The target is 4a-hydroxytetrahydrobiopterin dehydratase.

Target sequence: MAASDRPAALTPEDAYRALKAHPAWIVERDRIHRDLRFGSFTAAMEFVNRVAAVAESVGHHPNVRLHEWCFVELEIYSHVSGGLTARDVELATAIDAIIDERPPT

Starting nanobody binder, numbered sequentially along its chain: DVQLQESGGGLVQAGGSLRLSCAASGSIDRFDSMGWWRQAPGKEREFVARITASGRKRLADSVKGRFTISIDSAENTLALQMNRLKPEDTAVYYCFAVTKDQYWGQGTQVTVSS

A model of the two together, with the target as the first chain:
Amino acid sequence: MAASDRPAALTPEDAYRALKAHPAWIVERDRIHRDLRFGSFTAAMEFVNRVAAVAESVGHHPNVRLHEWCFVELEIYSHVSGGLTARDVELATAIDAIIDERPPT
Amino acid sequence: DVQLQESGGGLVQAGGSLRLSCAASGSIDRFDSMGWWRQAPGKEREFVARITASGRKRLADSVKGRFTISIDSAENTLALQMNRLKPEDTAVYYCFAVTKDQYWGQGTQVTVSS
């Protein structure tokens, strides 16, 4: 049984390992990124609003960039740790749950 | 079934240049982002560069100013131009592409001799 996650900085390898279940998130040293494309501005905005609700619930917030009407970029990191933390992975997991709820087509 | 195939690796003297290419099966336009990672012997894999479907580019601090990432949609390829190479750039370079999942190429060896 793996040790429980703690709110301390993860090594890059531990962050990569923790994110194996979330392969659409790209680990970039002390930050993780998810890039998405939507079919309409309304769909992109709806997604951003759902991400906001999840971020409030988790108590951890991503940087969000909606641009070119249909592209959303998410960036997650932790200020106080000097690296990625279990809270970053928790937020990425919750955001992926939103994405997975969308109809498969 | 996403297939990624790297090319362009090899041996080069320090200060030299190489251009890596990554060919993708099917349209490269379907990906939300593409990029390059590298892994030196005995080290953790390391992010090198990525480019998003919107054309936004990000490069690791260690390669900024020396490496350039690009997509050629007409050629359906991703490229990494590597200039002013250093021995610490020696690694296997992997192409990756992302949608809901991550897809990886087999890697291409880059060796920079002093």

All structures and effects on binding here are computed predictions, untested by experiment.

## Round 1: Arg30 and Phe96

The binder's Arg30, in CDR1, grazes target Arg37, and its Phe96, in CDR3, rests against target Ile26. Would you expect lysine in place of Arg30, with tryptophan in place of Phe96, to loosen its hold?

Result: Yes, the predicted hold loosens, so the starting design stays. Lys30 still grazes target Arg37, but Trp96 leaves target Ile26, and binder Arg50 loses its salt bridge to target Glu28. The larger ring may unsettle the fit, though neither change is tested alone.

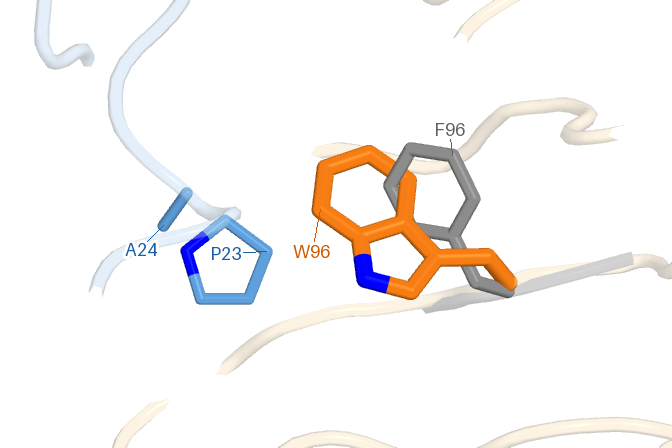
Tryptophan in place of Phe96 near target Pro23 and Ala24, with the old binder laid onto the new pose (old side chain gray, new orange, target residues blue). The close-ups each come from a single predicted structure, whose polar contacts are dashed; only those that persist from model to model count as bonds in the text.

## Round 2: Arg56

In CDR2, Arg56 forms a salt bridge with target Glu73 and lies against target His67 and the like-charged Arg65. With tryptophan in place of Arg56, is the binder stronger or weaker than the best design so far?

Result: Weaker, by prediction, and the change is dropped. Trp56 keeps the packing and hydrogen-bonds to target His67. It no longer engages target Glu73, which may prefer a polar partner to a bulky ring.

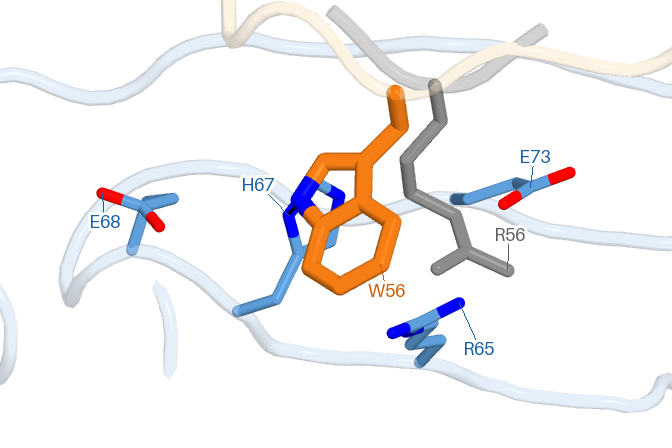
Tryptophan in place of Arg56, among target Arg65, His67, Glu68 and Glu73.

## Round 3: Ser33

Ser33, in CDR1, lightly touches target Ile26 and Asp35. Would the design bind better or worse with proline in place of Ser33?

Result: Far worse, the prediction says, so serine stays. No reliable bound arrangement emerges. Proline restricts the backbone and lacks an amide hydrogen, so it may distort the loop.

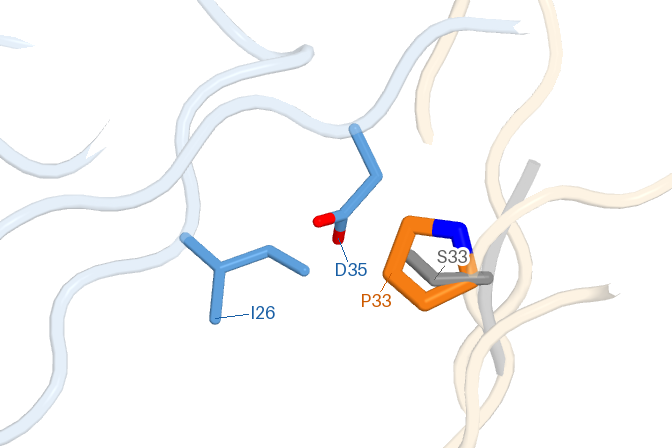
Proline in place of Ser33, laid onto the earlier pose near target Ile26 and Asp35.

## Round 4: Asp101

Asp101, in CDR3, only brushes target Pro23. If we put glycine in place of Asp101, does the binder hold on any differently?

Result: Yes, it is predicted to lose some hold, and aspartate stays. Glycine brushes the same target residue, so the contacts offer no explanation. Its backbone freedom may make the loop harder to hold in shape.

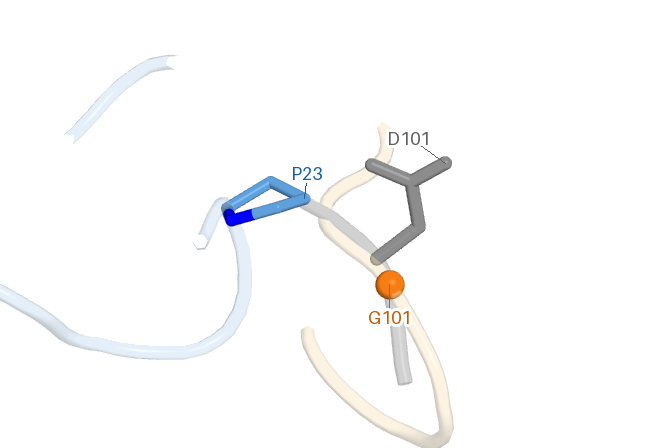
Glycine in place of Asp101, beside target Pro23.

## Round 5: Asp101

The binder still has Asp101 at the fringe of target Pro23. In your opinion, does methionine in place of Asp101 push affinity up or down?

Result: Neither direction, as modeled, and the change is not kept. Met101 stays marginal, while binder Ser33 gains a hydrogen bond to target Asp35. Having a side chain here seems to matter more than having a charge.

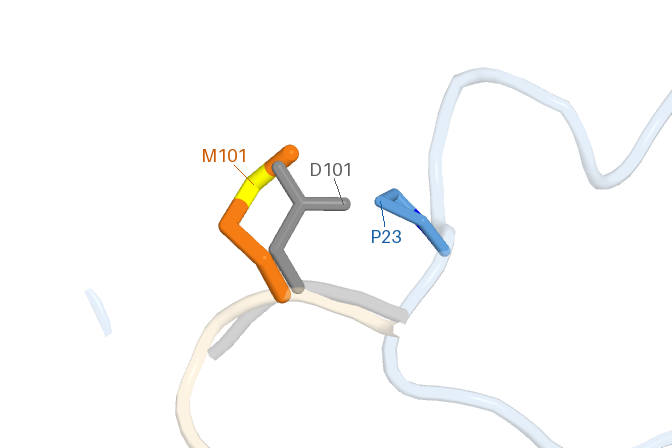
Methionine in place of Asp101, beside target Pro23.

## Round 6: Arg30

The binder's Arg30 makes only glancing contact with target Arg37. Does glutamine in place of Arg30 enhance affinity over the best design so far?

Result: Yes, predicted affinity is enhanced, and Gln30 is carried forward. Its own contact remains slight, but binder Asp32 gains a salt bridge to target Arg37, and binder Ser33 hydrogen-bonds to target Asp35. Removing a positive charge near the target's arginine may let CDR1 settle better.

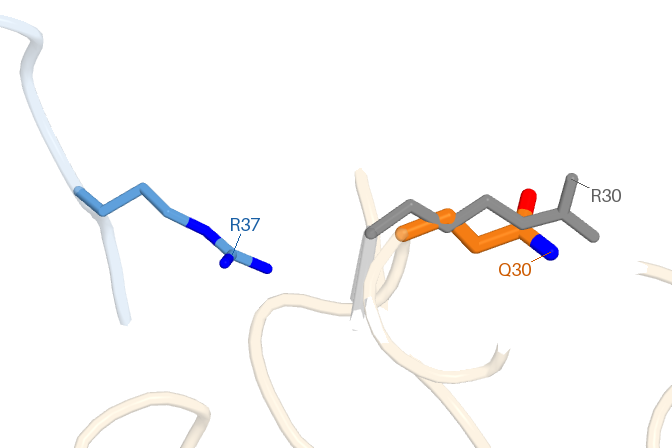
Glutamine in place of Arg30, beside target Arg37.

## Round 7: Arg50 and Arg56

In CDR2, Arg50 contacts target Ile26 and His33 and forms salt bridges with target Glu28 and Asp35. Binder Arg56 pairs with target Glu73 beside Arg65 and His67. Would you expect methionine in place of Arg50, with serine in place of Arg56, to loosen the hold?

Result: No, the computed hold is about the same, and neither change is kept. Met50 retains only target Ile26, and Ser56 scarcely reaches target Glu73. The binder shifts, its Asp32 trading a salt bridge with target Arg37 for one with target Arg102. New contacts may offset the losses.

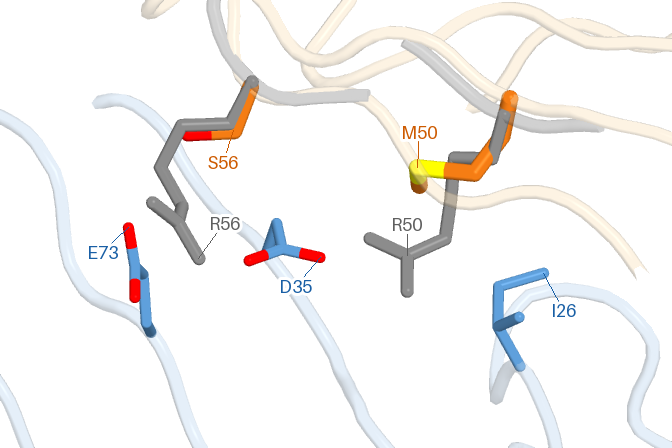
Methionine in place of Arg50 and serine in place of Arg56 near target Ile26, Asp35 and Glu73, with the old binder laid onto the new pose.

## Round 8: Ser54

Ser54, in CDR2, hydrogen-bonds to target His67 and sits against target Phe71. Does leucine in place of Ser54 make a stronger or weaker binder?

Result: A far weaker one is predicted, so serine stays. The variant cannot be placed on the target with confidence. Leucine has no hydroxyl for the hydrogen bond and is probably too large for this spot.

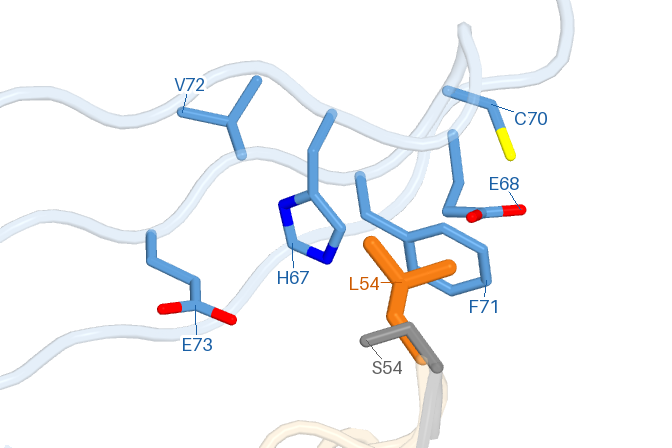
Leucine in place of Ser54, laid onto the earlier pose near target His67, Phe71 and Glu73.

## Round 9: Lys100

In the best design so far, Lys100 of CDR3 skims target Pro23 and Ala24. Would a variant with leucine in place of Lys100 bind better or worse?

Result: Worse, by prediction, and lysine stays. Leu100 adds only a faint touch on target Arg34. In the starting model the lysine pairs with target Asp100, so its positive charge may still be useful.

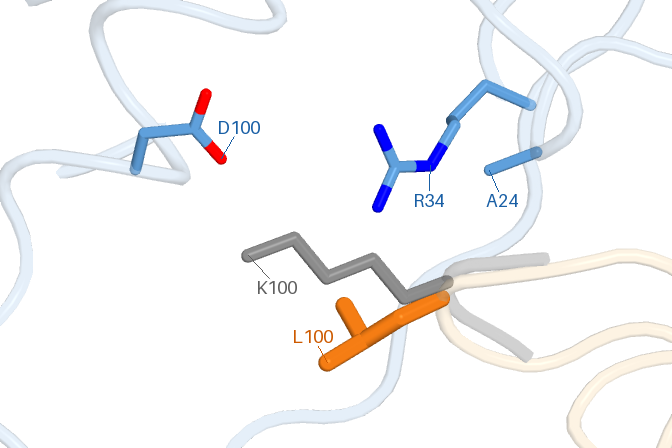
Leucine in place of Lys100, near target Ala24, Arg34 and Asp100.

## Round 10: Phe31 and Phe96

Phe31, in CDR1, hydrogen-bonds through its backbone to target Arg37, while binder Phe96 leans on target Ile26. With glutamate in place of Phe31 and tryptophan in place of Phe96, does the binder hold on any differently?

Result: Yes, its modeled hold is far weaker, and both changes are dropped. Glu31 has no lasting target contact, binder Trp96 and Val98 come away from target Ile26, and binder Asp32 loses its salt bridge to target Arg37. Both loops appear disturbed, and the blame cannot be divided.

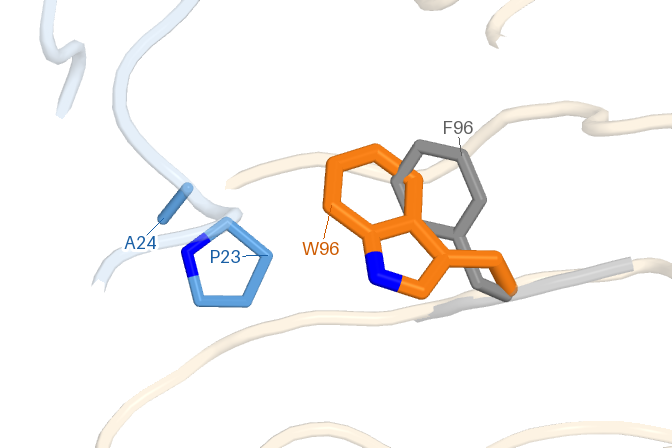
Tryptophan in place of Phe96 near target Pro23 and Ala24, with the old binder laid onto the new pose.

## Round 11: Lys100

The binder's Lys100 remains just within reach of target Pro23 and Ala24. Does tyrosine in place of Lys100 enhance affinity?

Result: No, predicted affinity is diminished, and lysine stays. Tyr100 hydrogen-bonds to target Arg102 and lies against target Pro104, gains that do not explain the outcome. As with leucine, the missing positive charge may be the cost.

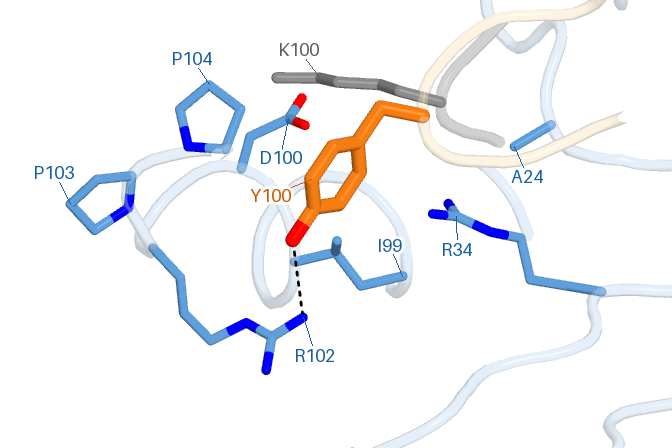
Tyrosine in place of Lys100, near target Asp100, Arg102 and Pro104.

## Round 12: Thr52

Thr52, in CDR2, now has only slight contact with target Asp35 and Glu73. Would you say asparagine in place of Thr52 pushes affinity up or down?

Result: Up, as computed, and Asn52 joins Gln30 in the best design so far. It nestles against target Asp35 and hydrogen-bonds to target Glu73. Its amide reaches farther than threonine's hydroxyl, which probably suits this acidic patch.

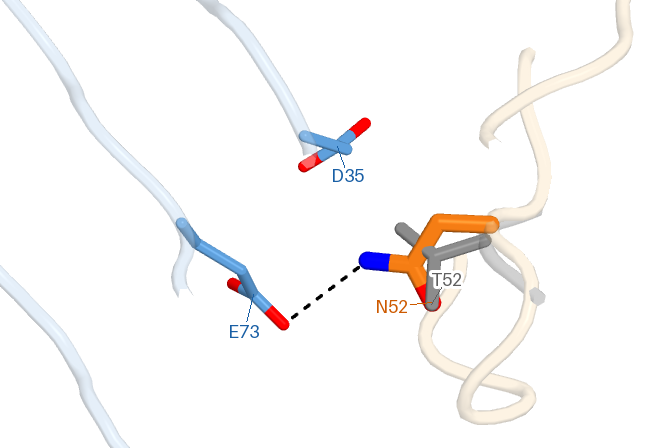
Asparagine in place of Thr52, near target Asp35 and Glu73.

## Round 13: Asp32

Asp32, in CDR1, lies against target Asp35 and forms a salt bridge with target Arg37. Would you expect asparagine in place of Asp32 to loosen the hold?

Result: No, the predicted hold is essentially unchanged, and the change is not kept. Asn32 hydrogen-bonds to target Arg37 and the backbone of target Asp35. These bonds, with less repulsion between acids, may balance the lost salt bridge.

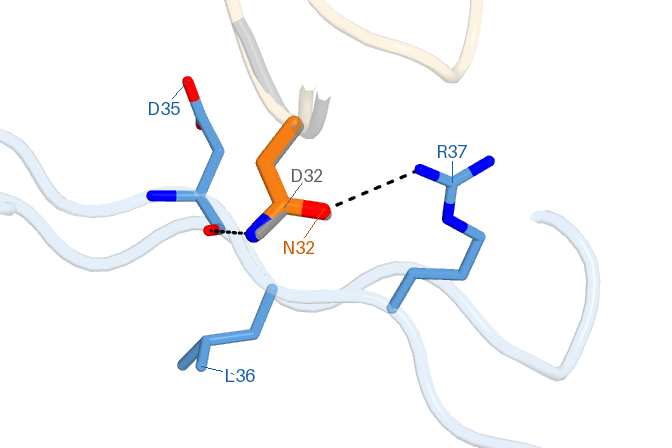
Asparagine in place of Asp32, near target Asp35, Leu36 and Arg37.

## Round 14: Thr99

Thr99, in CDR3, just grazes target Ala24. Is the binder stronger or weaker with leucine in place of Thr99?

Result: Weaker, as modeled, so threonine stays. Leu99 only brushes target Ala24 and Arg34, which leaves the loss unexplained. A larger hydrophobic side chain may find too little to cover it here.

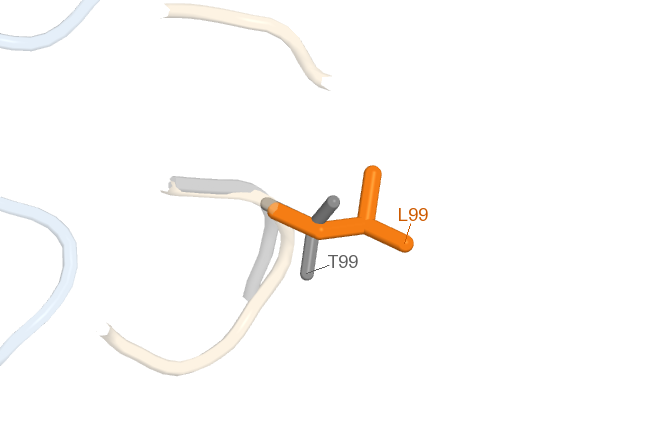
Leucine in place of Thr99, with no target residue close enough to draw.

## Round 15: Phe31 and Phe96

Binder Phe31 bonds through its backbone to target Arg37, and binder Phe96 contacts target Ile26. Would a variant with tyrosine in place of Phe31 and isoleucine in place of Phe96 bind the target better or worse than the best design so far?

Result: Neither; predicted binding is about the same, and both phenylalanines stay. Tyr31 preserves the backbone bond, Ile96 makes no consistent contact, and binder Ser33 loses its bond to target Asp35. The contact from position 96 may be dispensable, suggesting that any trouble with tryptophan there comes from bulk.

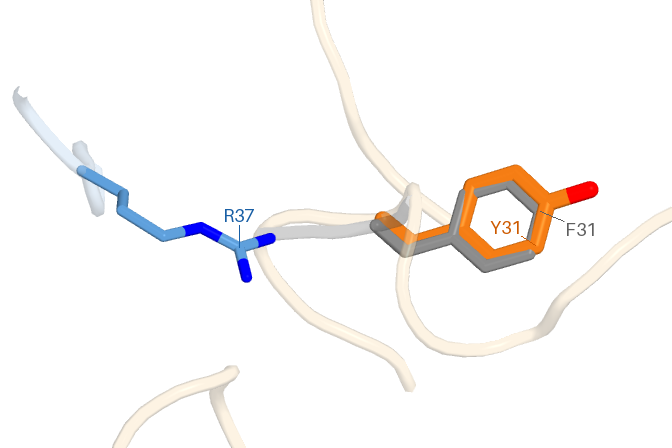
Tyrosine in place of Phe31, beside target Arg37.

## Round 16: Phe31

The binder's Phe31 still meets target Arg37 through a backbone hydrogen bond. If we put aspartate in place of Phe31, does the binder hold on any differently?

Result: Yes, the predicted hold falls sharply, and phenylalanine stays. Asp31 bonds to the backbone of target Arg37 and pairs with target Arg102. However, binder Asp32 loses its salt bridge to target Arg37, and binder Ser54 its bond to target His67. An aromatic ring may support the shape of CDR1, which also fits the variants containing glutamate and tyrosine.

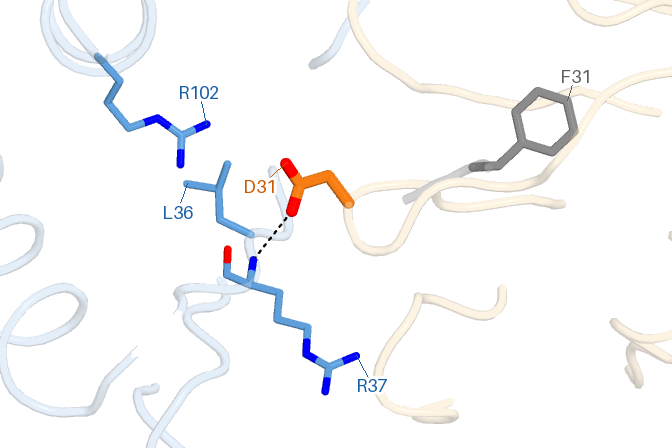
Aspartate in place of Phe31 near target Leu36, Arg37 and Arg102, with the old binder laid onto the new pose.

## Round 17: Asp32 and Arg56

Binder Asp32 pairs with target Arg37 beside Asp35, and binder Arg56 pairs with target Glu73 beside Arg65 and His67. Does asparagine in place of Asp32, with serine in place of Arg56, enhance affinity?

Result: Yes, computed affinity is enhanced, and both changes are carried forward. Asn32 hydrogen-bonds to the backbone of target Asp35, and Ser56 to the side chain of target Glu73. Target Asp35 also gains a bond from binder Asn52 while losing its salt bridge to binder Arg50. Serine plausibly satisfies the glutamate without repelling target Arg65. Since Asn32 alone makes little difference, the gain seems to need Ser56, perhaps in partnership with it.

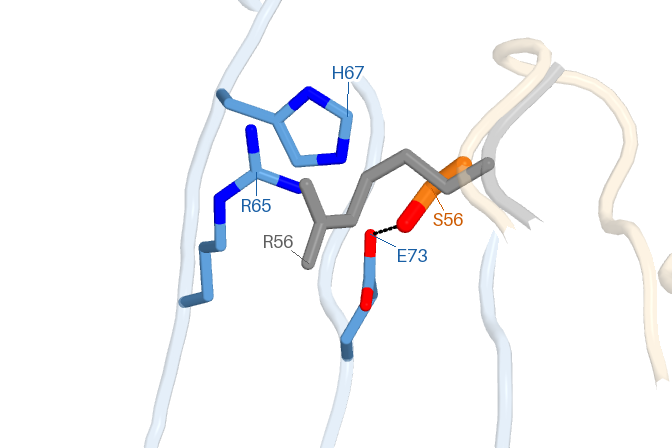
Serine in place of Arg56, near target Arg65, His67 and Glu73.

## Round 18: Asp101

In the updated binder, Asp101 still only skims target Pro23. Do you think glycine in place of Asp101 now pushes affinity up or down?

Result: Far down, by prediction, so aspartate stays. Gly101 keeps the same faint touch. Elsewhere, hydrogen bonds appear and binder Arg58 stops packing against target Arg31, which hardly explains so large a drop. Extra loop flexibility is again a plausible cause.

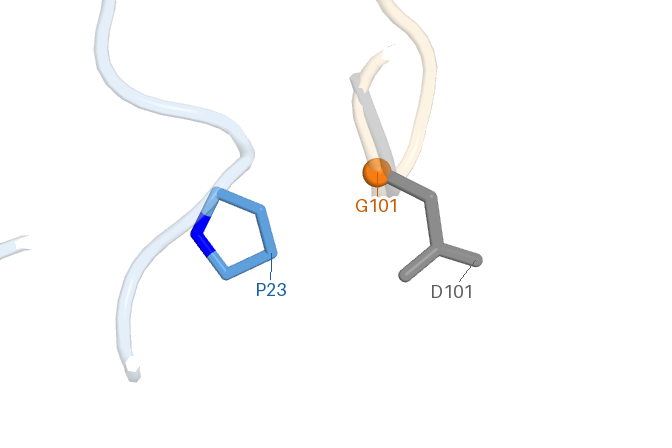
Glycine in place of Asp101, beside target Pro23.

## What this target wants

The best design overall has glutamine in place of Arg30, asparagine in place of Asp32 and of Thr52, and serine in place of Arg56. It is predicted to bind far better than the starting design.

Final sequence: DVQLQESGGGLVQAGGSLRLSCAASGSIDQFNSMGWWRQAPGKEREFVARINASGSKRLADSVKGRFTISIDSAENTLALQMNRLKPEDTAVYYCFAVTKDQYWGQGTQVTVSS

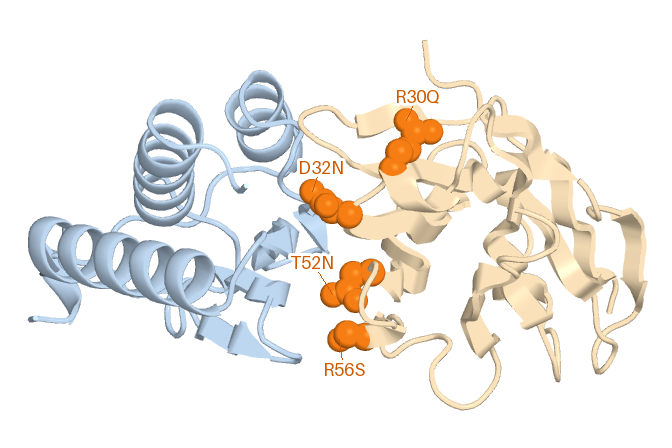
The final complex, with the target pale blue, the binder pale orange and the changed side chains as orange spheres.

The predictions favor neutral hydrogen-bonding side chains facing the target's charged strands. Binder Asn32, Ser33 and Asn52 gather around target Asp35, while binder Asn52 and Ser56 engage target Glu73. The small Ser54 fits beside target His67 and Phe71. Near target Arg37, which the CDR1 backbone holds, the models prefer a neutral residue at binder position 30 and an aromatic ring at 31.

Positive charge appears useful near target acids. Binder Arg50 and Arg58 pair with target Glu28, the latter also with target Glu75, and binder Lys100 is predicted to outperform both uncharged replacements. Hydrophobic contact comes from binder Phe47, Phe96 and Val98 on target Ile26, and from binder Trp37 on target Val27. Of these four, only Phe96 is varied, and it may be replaceable.

The predictions argue against proline at binder position 33, glycine at 101, an acid at 31, and large hydrophobic side chains at 54, 56 and 99. Tryptophan at 96 is suspect too, although it is never tried alone.